# Mutations in a minibinder against a Nudix hydrolase domain-containing protein

The target was a Nudix hydrolase domain-containing protein.

Target sequence: MFTGRRSPGETCTTPSRPTKSGGVDMADEAHLNPAVTVDAIALRKGVAGTEALLIRRGEQPWKGRLAFPGGFVDRGEDPEHAVLRELTEETGVTGFKPTLFAVHGDPRRDPRQHIVAIFYKVSVNPDAVPFAGDDAMHAKWVSIDGLHAEQMAGDHIRIIERLRE

Starting binder sequence: GRRARRRRLRALYRRLRQLAQLLIRLLKRRRKEQRRAIQRGQSPEDDERLQKINRAIFRVILALTRAMERIAAALRQ

All structures were computer models, and the effects on binding were predicted from their interfaces rather than measured.

1. The first mutant, with tyrosine in place of the binder's Arg15 and lysine in place of Arg59, was predicted to bind more weakly than the starting design, which remained the template. Arg15, on helix 1, had only grazed the target, while Arg59, on helix 2, had hydrogen-bonded to the target's His138. The shorter lysine may have missed that partner, but the mutant could not be placed reliably.

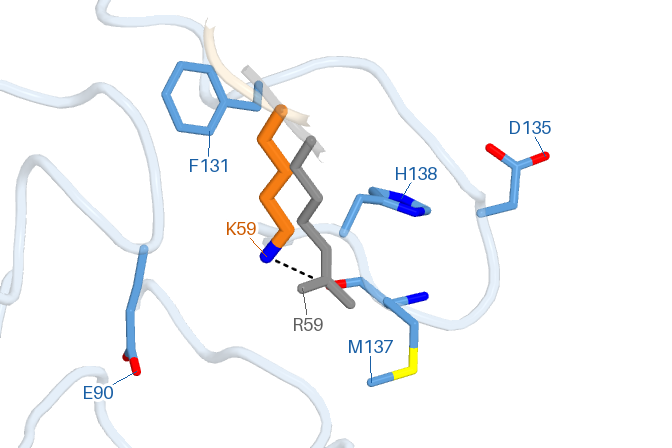
Lysine (orange) in place of the binder's Arg59 (gray), with target residues including Glu90, Phe131 and His138 in blue. In every panel, a dashed line is a polar contact in that particular model; some don't hold up in repeat predictions, and the text doesn't count them.

2. Glycine in place of Lys52, with glutamine in place of Arg59, was predicted to be very harmful. From helix 2, Lys52 had formed salt bridges with the target's Glu86 and Glu90 and a hydrogen bond to its Gly70 backbone. No dependable binding mode emerged, but removing two positive charges from opposite an acidic surface was a plausible cause, and glycine also tends to destabilize helices.

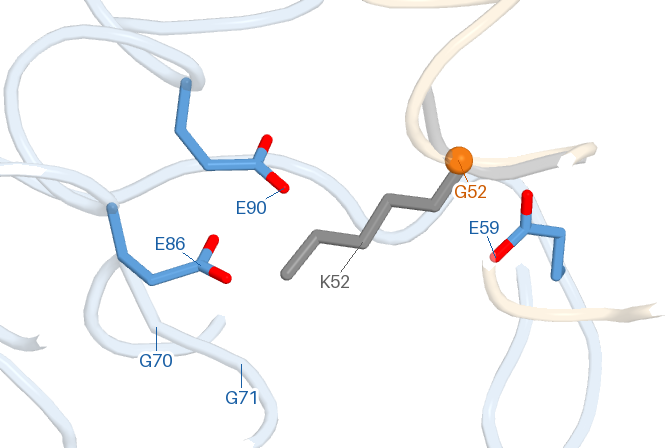
Glycine in place of Lys52, overlaid on the template's pose, with the target's Gly70, Glu86 and Glu90.

3. With lysine in place of Arg29 and leucine in place of Ala63, the modelled interaction became far weaker. Arg29, on helix 1, had paired with both Asp74 and Glu89 of the target, a task better suited to a broad guanidinium group than to a single amine. Alternatively, leucine may have crowded the target's Phe131, which Ala63 had just reached. The mutant's position was too uncertain to tell.

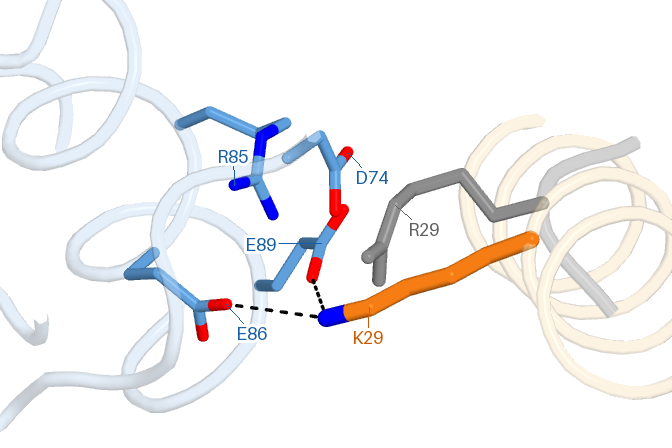
Lysine in place of Arg29, with the target's Asp74, Arg85, Glu86 and Glu89.

4. Leucine in place of Arg15 and tyrosine in place of Arg25 were together predicted to be strongly deleterious. These helix 1 arginines had made little or no contact with the target, and the mutant gave no trustworthy complex, so contacts did not explain the loss.

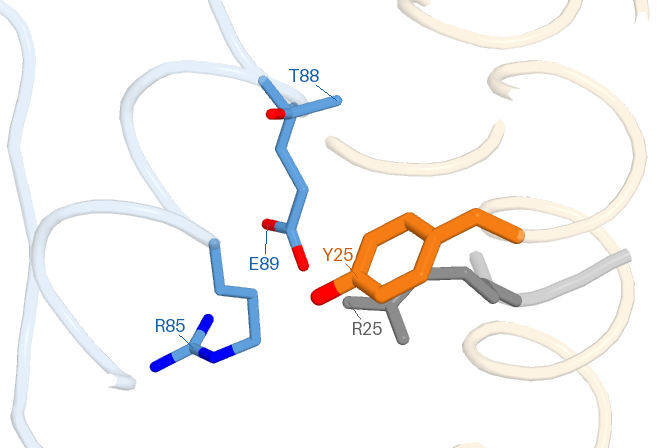
Tyrosine in place of Arg25, with the target's Arg85, Thr88 and Glu89.

5. Valine in place of Glu33, with proline in place of Arg49, was predicted to be neutral and was not kept. On helix 2, proline lost the arginine's salt bridge to the target's Asp74 and most of its packing against Phe72. Valine, on helix 1, removed a negative charge from beside that same aspartate, and the binder's Glu48 gained a salt bridge to the target's Arg57. The gains and losses may have cancelled.

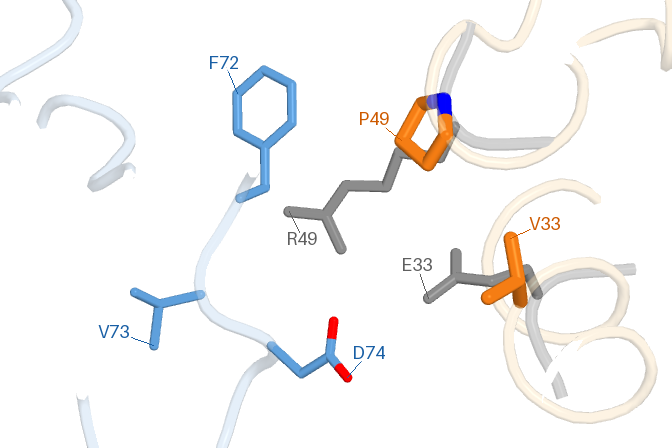
Proline in place of Arg49 and valine in place of Glu33, with the target's Phe72, Val73 and Asp74.

6. Phenylalanine in place of Leu22 and aspartate in place of Glu33 weakened the modelled interaction. The ring, on helix 1, kept leucine's contacts with the target's Thr88 and Glu89 and added Gly92 and Phe131, while the aspartate had no lasting partner. The binder's Arg15 and Arg36 gained polar contacts, but its Arg66 lost a salt bridge to the target's Asp134. The added contacts may have come at the cost of fit elsewhere.

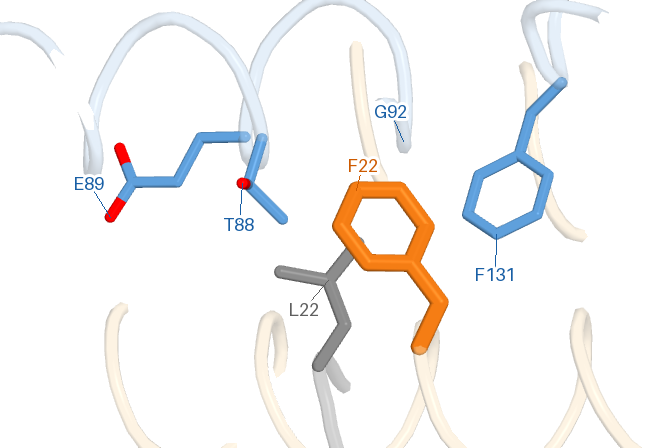
Phenylalanine in place of Leu22, with the target's Thr88, Glu89, Gly92 and Phe131.

7. A mutant with tryptophan in place of Glu48 and tyrosine in place of Arg55, both on helix 2, was predicted to bind less well. Glu48 had formed a salt bridge with the target's Arg112, and Arg55 had rested against the target's Gly58 and Glu59. Neutral rings probably matched these charged neighbours poorly, although the new geometry was unresolved.

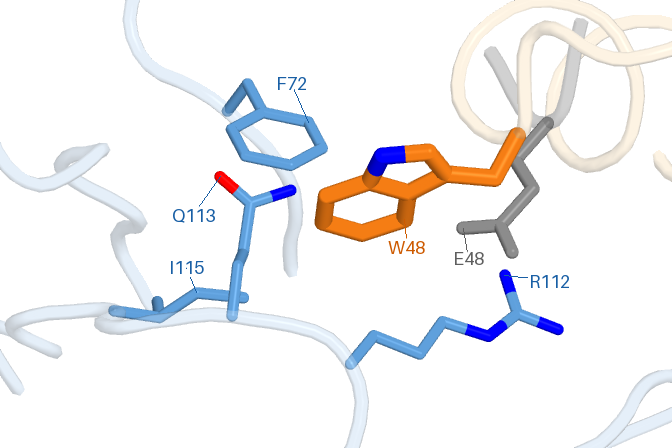
Tryptophan in place of Glu48, with the target's Phe72, Arg112, Gln113 and Ile115.

8. Methionine in place of Leu26, with leucine in place of Arg55, was predicted to be very harmful. Leu26, on helix 1, had packed against the target's Glu89. Without a reliable complex, the cause could only be inferred: flexible methionine may have packed less snugly, or leucine may have been ill suited to the target's acidic Glu59.

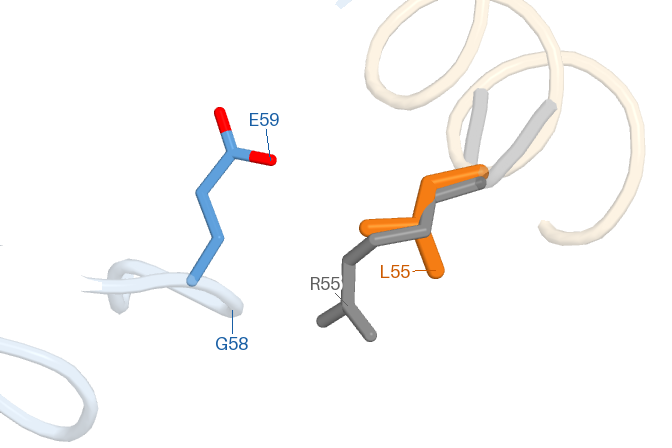
Leucine in place of Arg55, with the target's Gly58 and Glu59.

9. With glutamate in place of Gln18 and serine in place of Ala56, the modelled interaction became stronger. Position 18, on helix 1, had no consistent partner before or after. On helix 2, Ala56 had merely brushed the target's Glu89, whereas serine hydrogen-bonded to that residue's backbone. A hydroxyl that added a bond with little bulk was the likelier source of the gain. Both mutations entered the template.

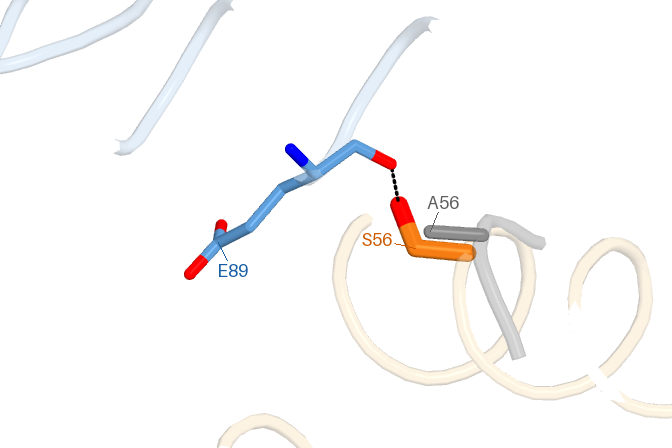
Serine in place of Ala56, with the target's Glu89.

10. Asparagine in place of Arg25 and isoleucine in place of Arg36 were together predicted to be beneficial, and both were carried forward. On helix 1, Arg25 had lightly touched the target's Thr88, and Arg36 its Asp74 and Arg75. Neither replacement held a contact, so no new bond explained the gain. Reduced repulsion from the target's Arg75 was one possibility.

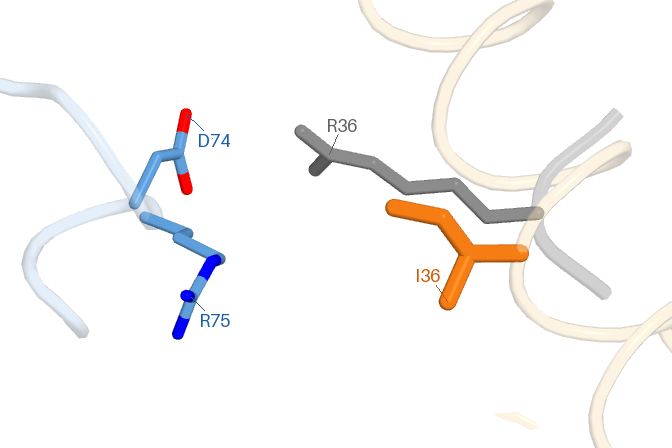
Isoleucine in place of Arg36, with the target's Asp74 and Arg75.

11. Alanine in place of Val60, with threonine in place of Ala67, left the modelled interaction about the same, and the template stood. Both sites lay on helix 2. Valine's packing against the target's Phe131 shrank to a glancing touch, apparently at little cost, and neither residue at position 67 engaged the target.

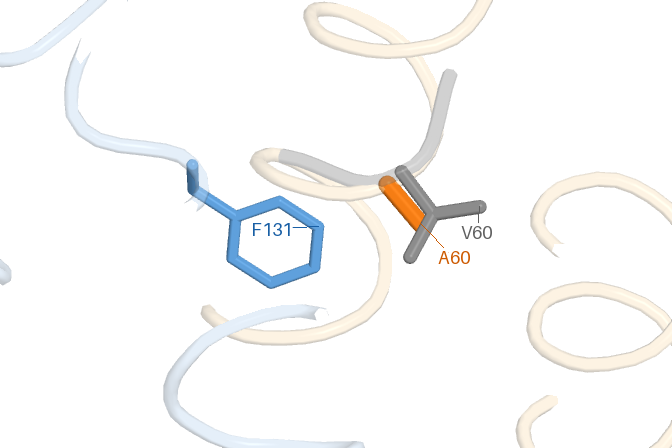
Alanine in place of Val60, with the target's Phe131.

12. Arginine in place of Lys52 and glutamate in place of Arg59 made the modelled interaction far weaker. In this template both original residues had formed salt bridges with the target's Glu90, and Arg59 had also leaned on the target's Phe131. Glutamate probably turned attraction into repulsion, and the bulkier arginine may not have fitted lysine's site. The mutant's uncertain placement left both explanations open.

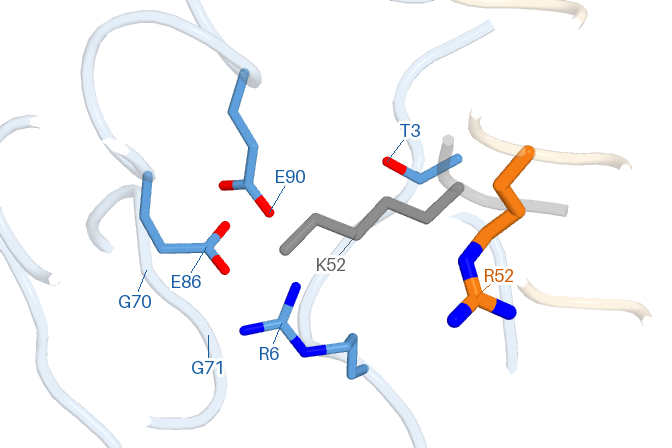
Arginine in place of Lys52, with the target's Gly70, Gly71, Glu86 and Glu90.

13. Leucine in place of Ala20, with histidine in place of Glu33, was predicted to be helpful, and this mutant became the template. Position 20, on helix 1, made no stable contact in either form. Glu33 had held a negative charge close to the target's Asp74, whereas histidine hydrogen-bonded to it. Exchanging a repulsion for a bond probably accounted for the gain, though the leucine may have contributed.

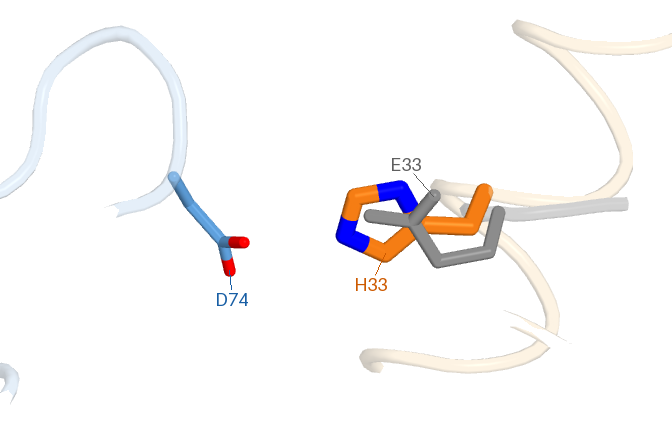
Histidine in place of Glu33, with the target's Asp74.

14. Alanine in place of both Arg14 and Val60 was predicted to be harmless, but was not adopted. Position 14, on helix 1, had no regular target partner either way. Ala60 again scarcely reached the target's Phe131, but the binder's Leu22 now packed against that ring and may have compensated.

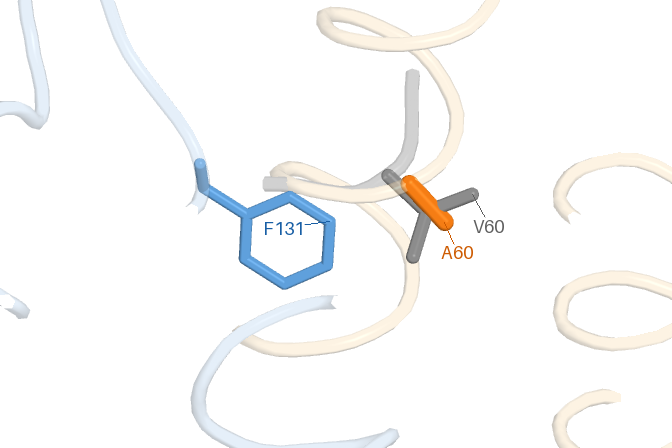
Alanine in place of Val60, shown with Phe131 of the target.

15. For serine in place of Gly1 with alanine in place of Val60, the predicted effect was neutral, and the template was retained. The binder's first residue, in a loop, formed no persistent contact before or after. Its Leu22 once more met the target's Phe131 as position 60 withdrew, supporting the view that valine was dispensable.

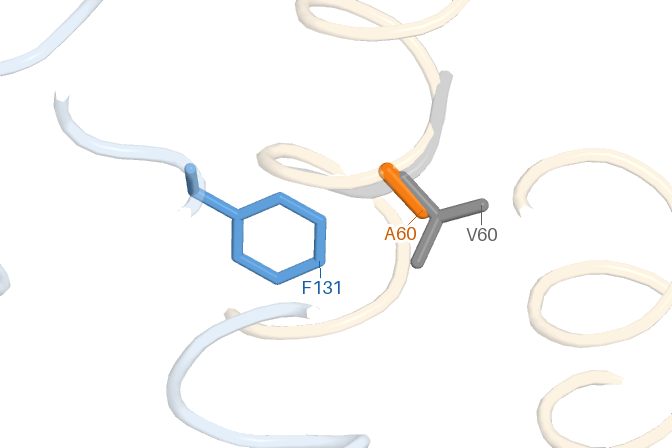
The target's Phe131, with alanine in place of the binder's Val60.

16. Alanine in place of Arg29 and isoleucine in place of His33 were together predicted to be strongly deleterious. Neither nonpolar side chain could reproduce the arginine's salt bridges to the target's Asp74 and Glu89 or the histidine's hydrogen bond to Asp74. No reliable complex was obtained, but helix 1 had probably lost its polar hold on this acidic patch. The mutant was discarded.

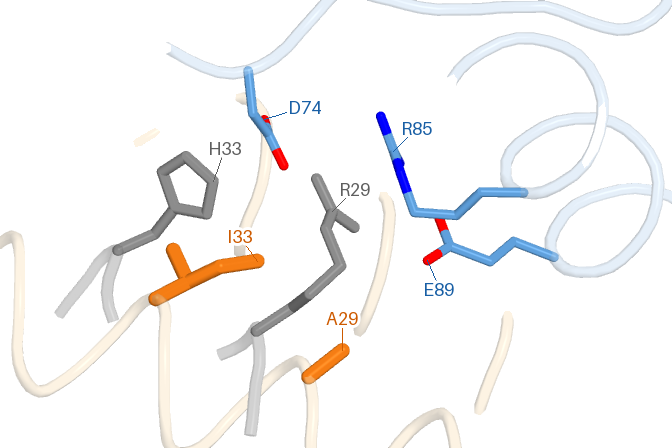
Alanine in place of Arg29 and isoleucine in place of His33, with the target's Asp74, Arg85 and Glu89.

The best design was mutant 13, which was predicted to bind far more strongly than the starting design. It had acquired Glu18, Leu20, Asn25, His33, Ile36 and Ser56.

Final binder sequence: GRRARRRRLRALYRRLRELLQLLINLLKRRRKHQRIAIQRGQSPEDDERLQKINRSIFRVILALTRAMERIAAALRQ

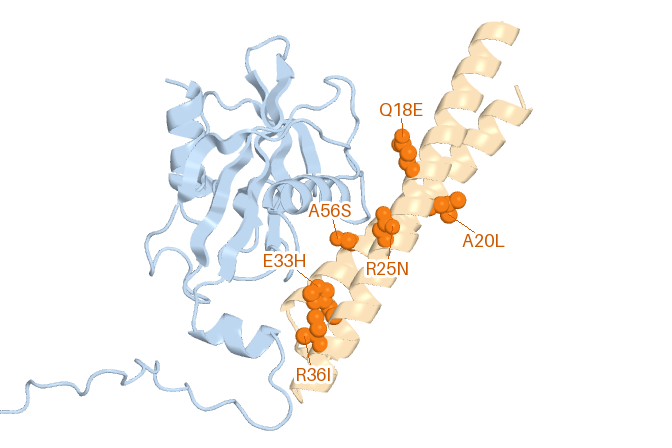
The final complex, with the target in pale blue, the binder in pale orange and the side chains that differ from the start as orange spheres.

The predictions favored a binder that met the target's acidic surface with well-placed positive charges and hydrogen-bond donors. The binder's Arg29 spanned the target's Asp74 and Glu89, and its Lys52 engaged the target's Glu86, Glu90 and Gly70 backbone. Histidine at binder position 33 and a small hydroxyl-bearing residue at 56 supplied further hydrogen bonds. Around these, the binder's Glu48 and Arg55 paired with the target's Arg112 and Glu59, respectively, and leucines at 22 and 26 lay against the target helix bearing Glu89. The binder's Arg59, Val60 and Ala63 covered the target's Phe131, although alanine was tolerated at 60.

The predictions argued against acidic side chains facing the target's Asp74 or Glu90, and against aromatic rings at binder positions 22, 48 and 55. Every mutant that altered the binder's Arg29, Lys52, Arg55 or Arg59 had weaker predicted binding, even when the charge at that position was preserved, whereas its arginines at 14, 36 and 49 appeared replaceable. Because the mutations came in pairs, these preferences at single positions remained inferences.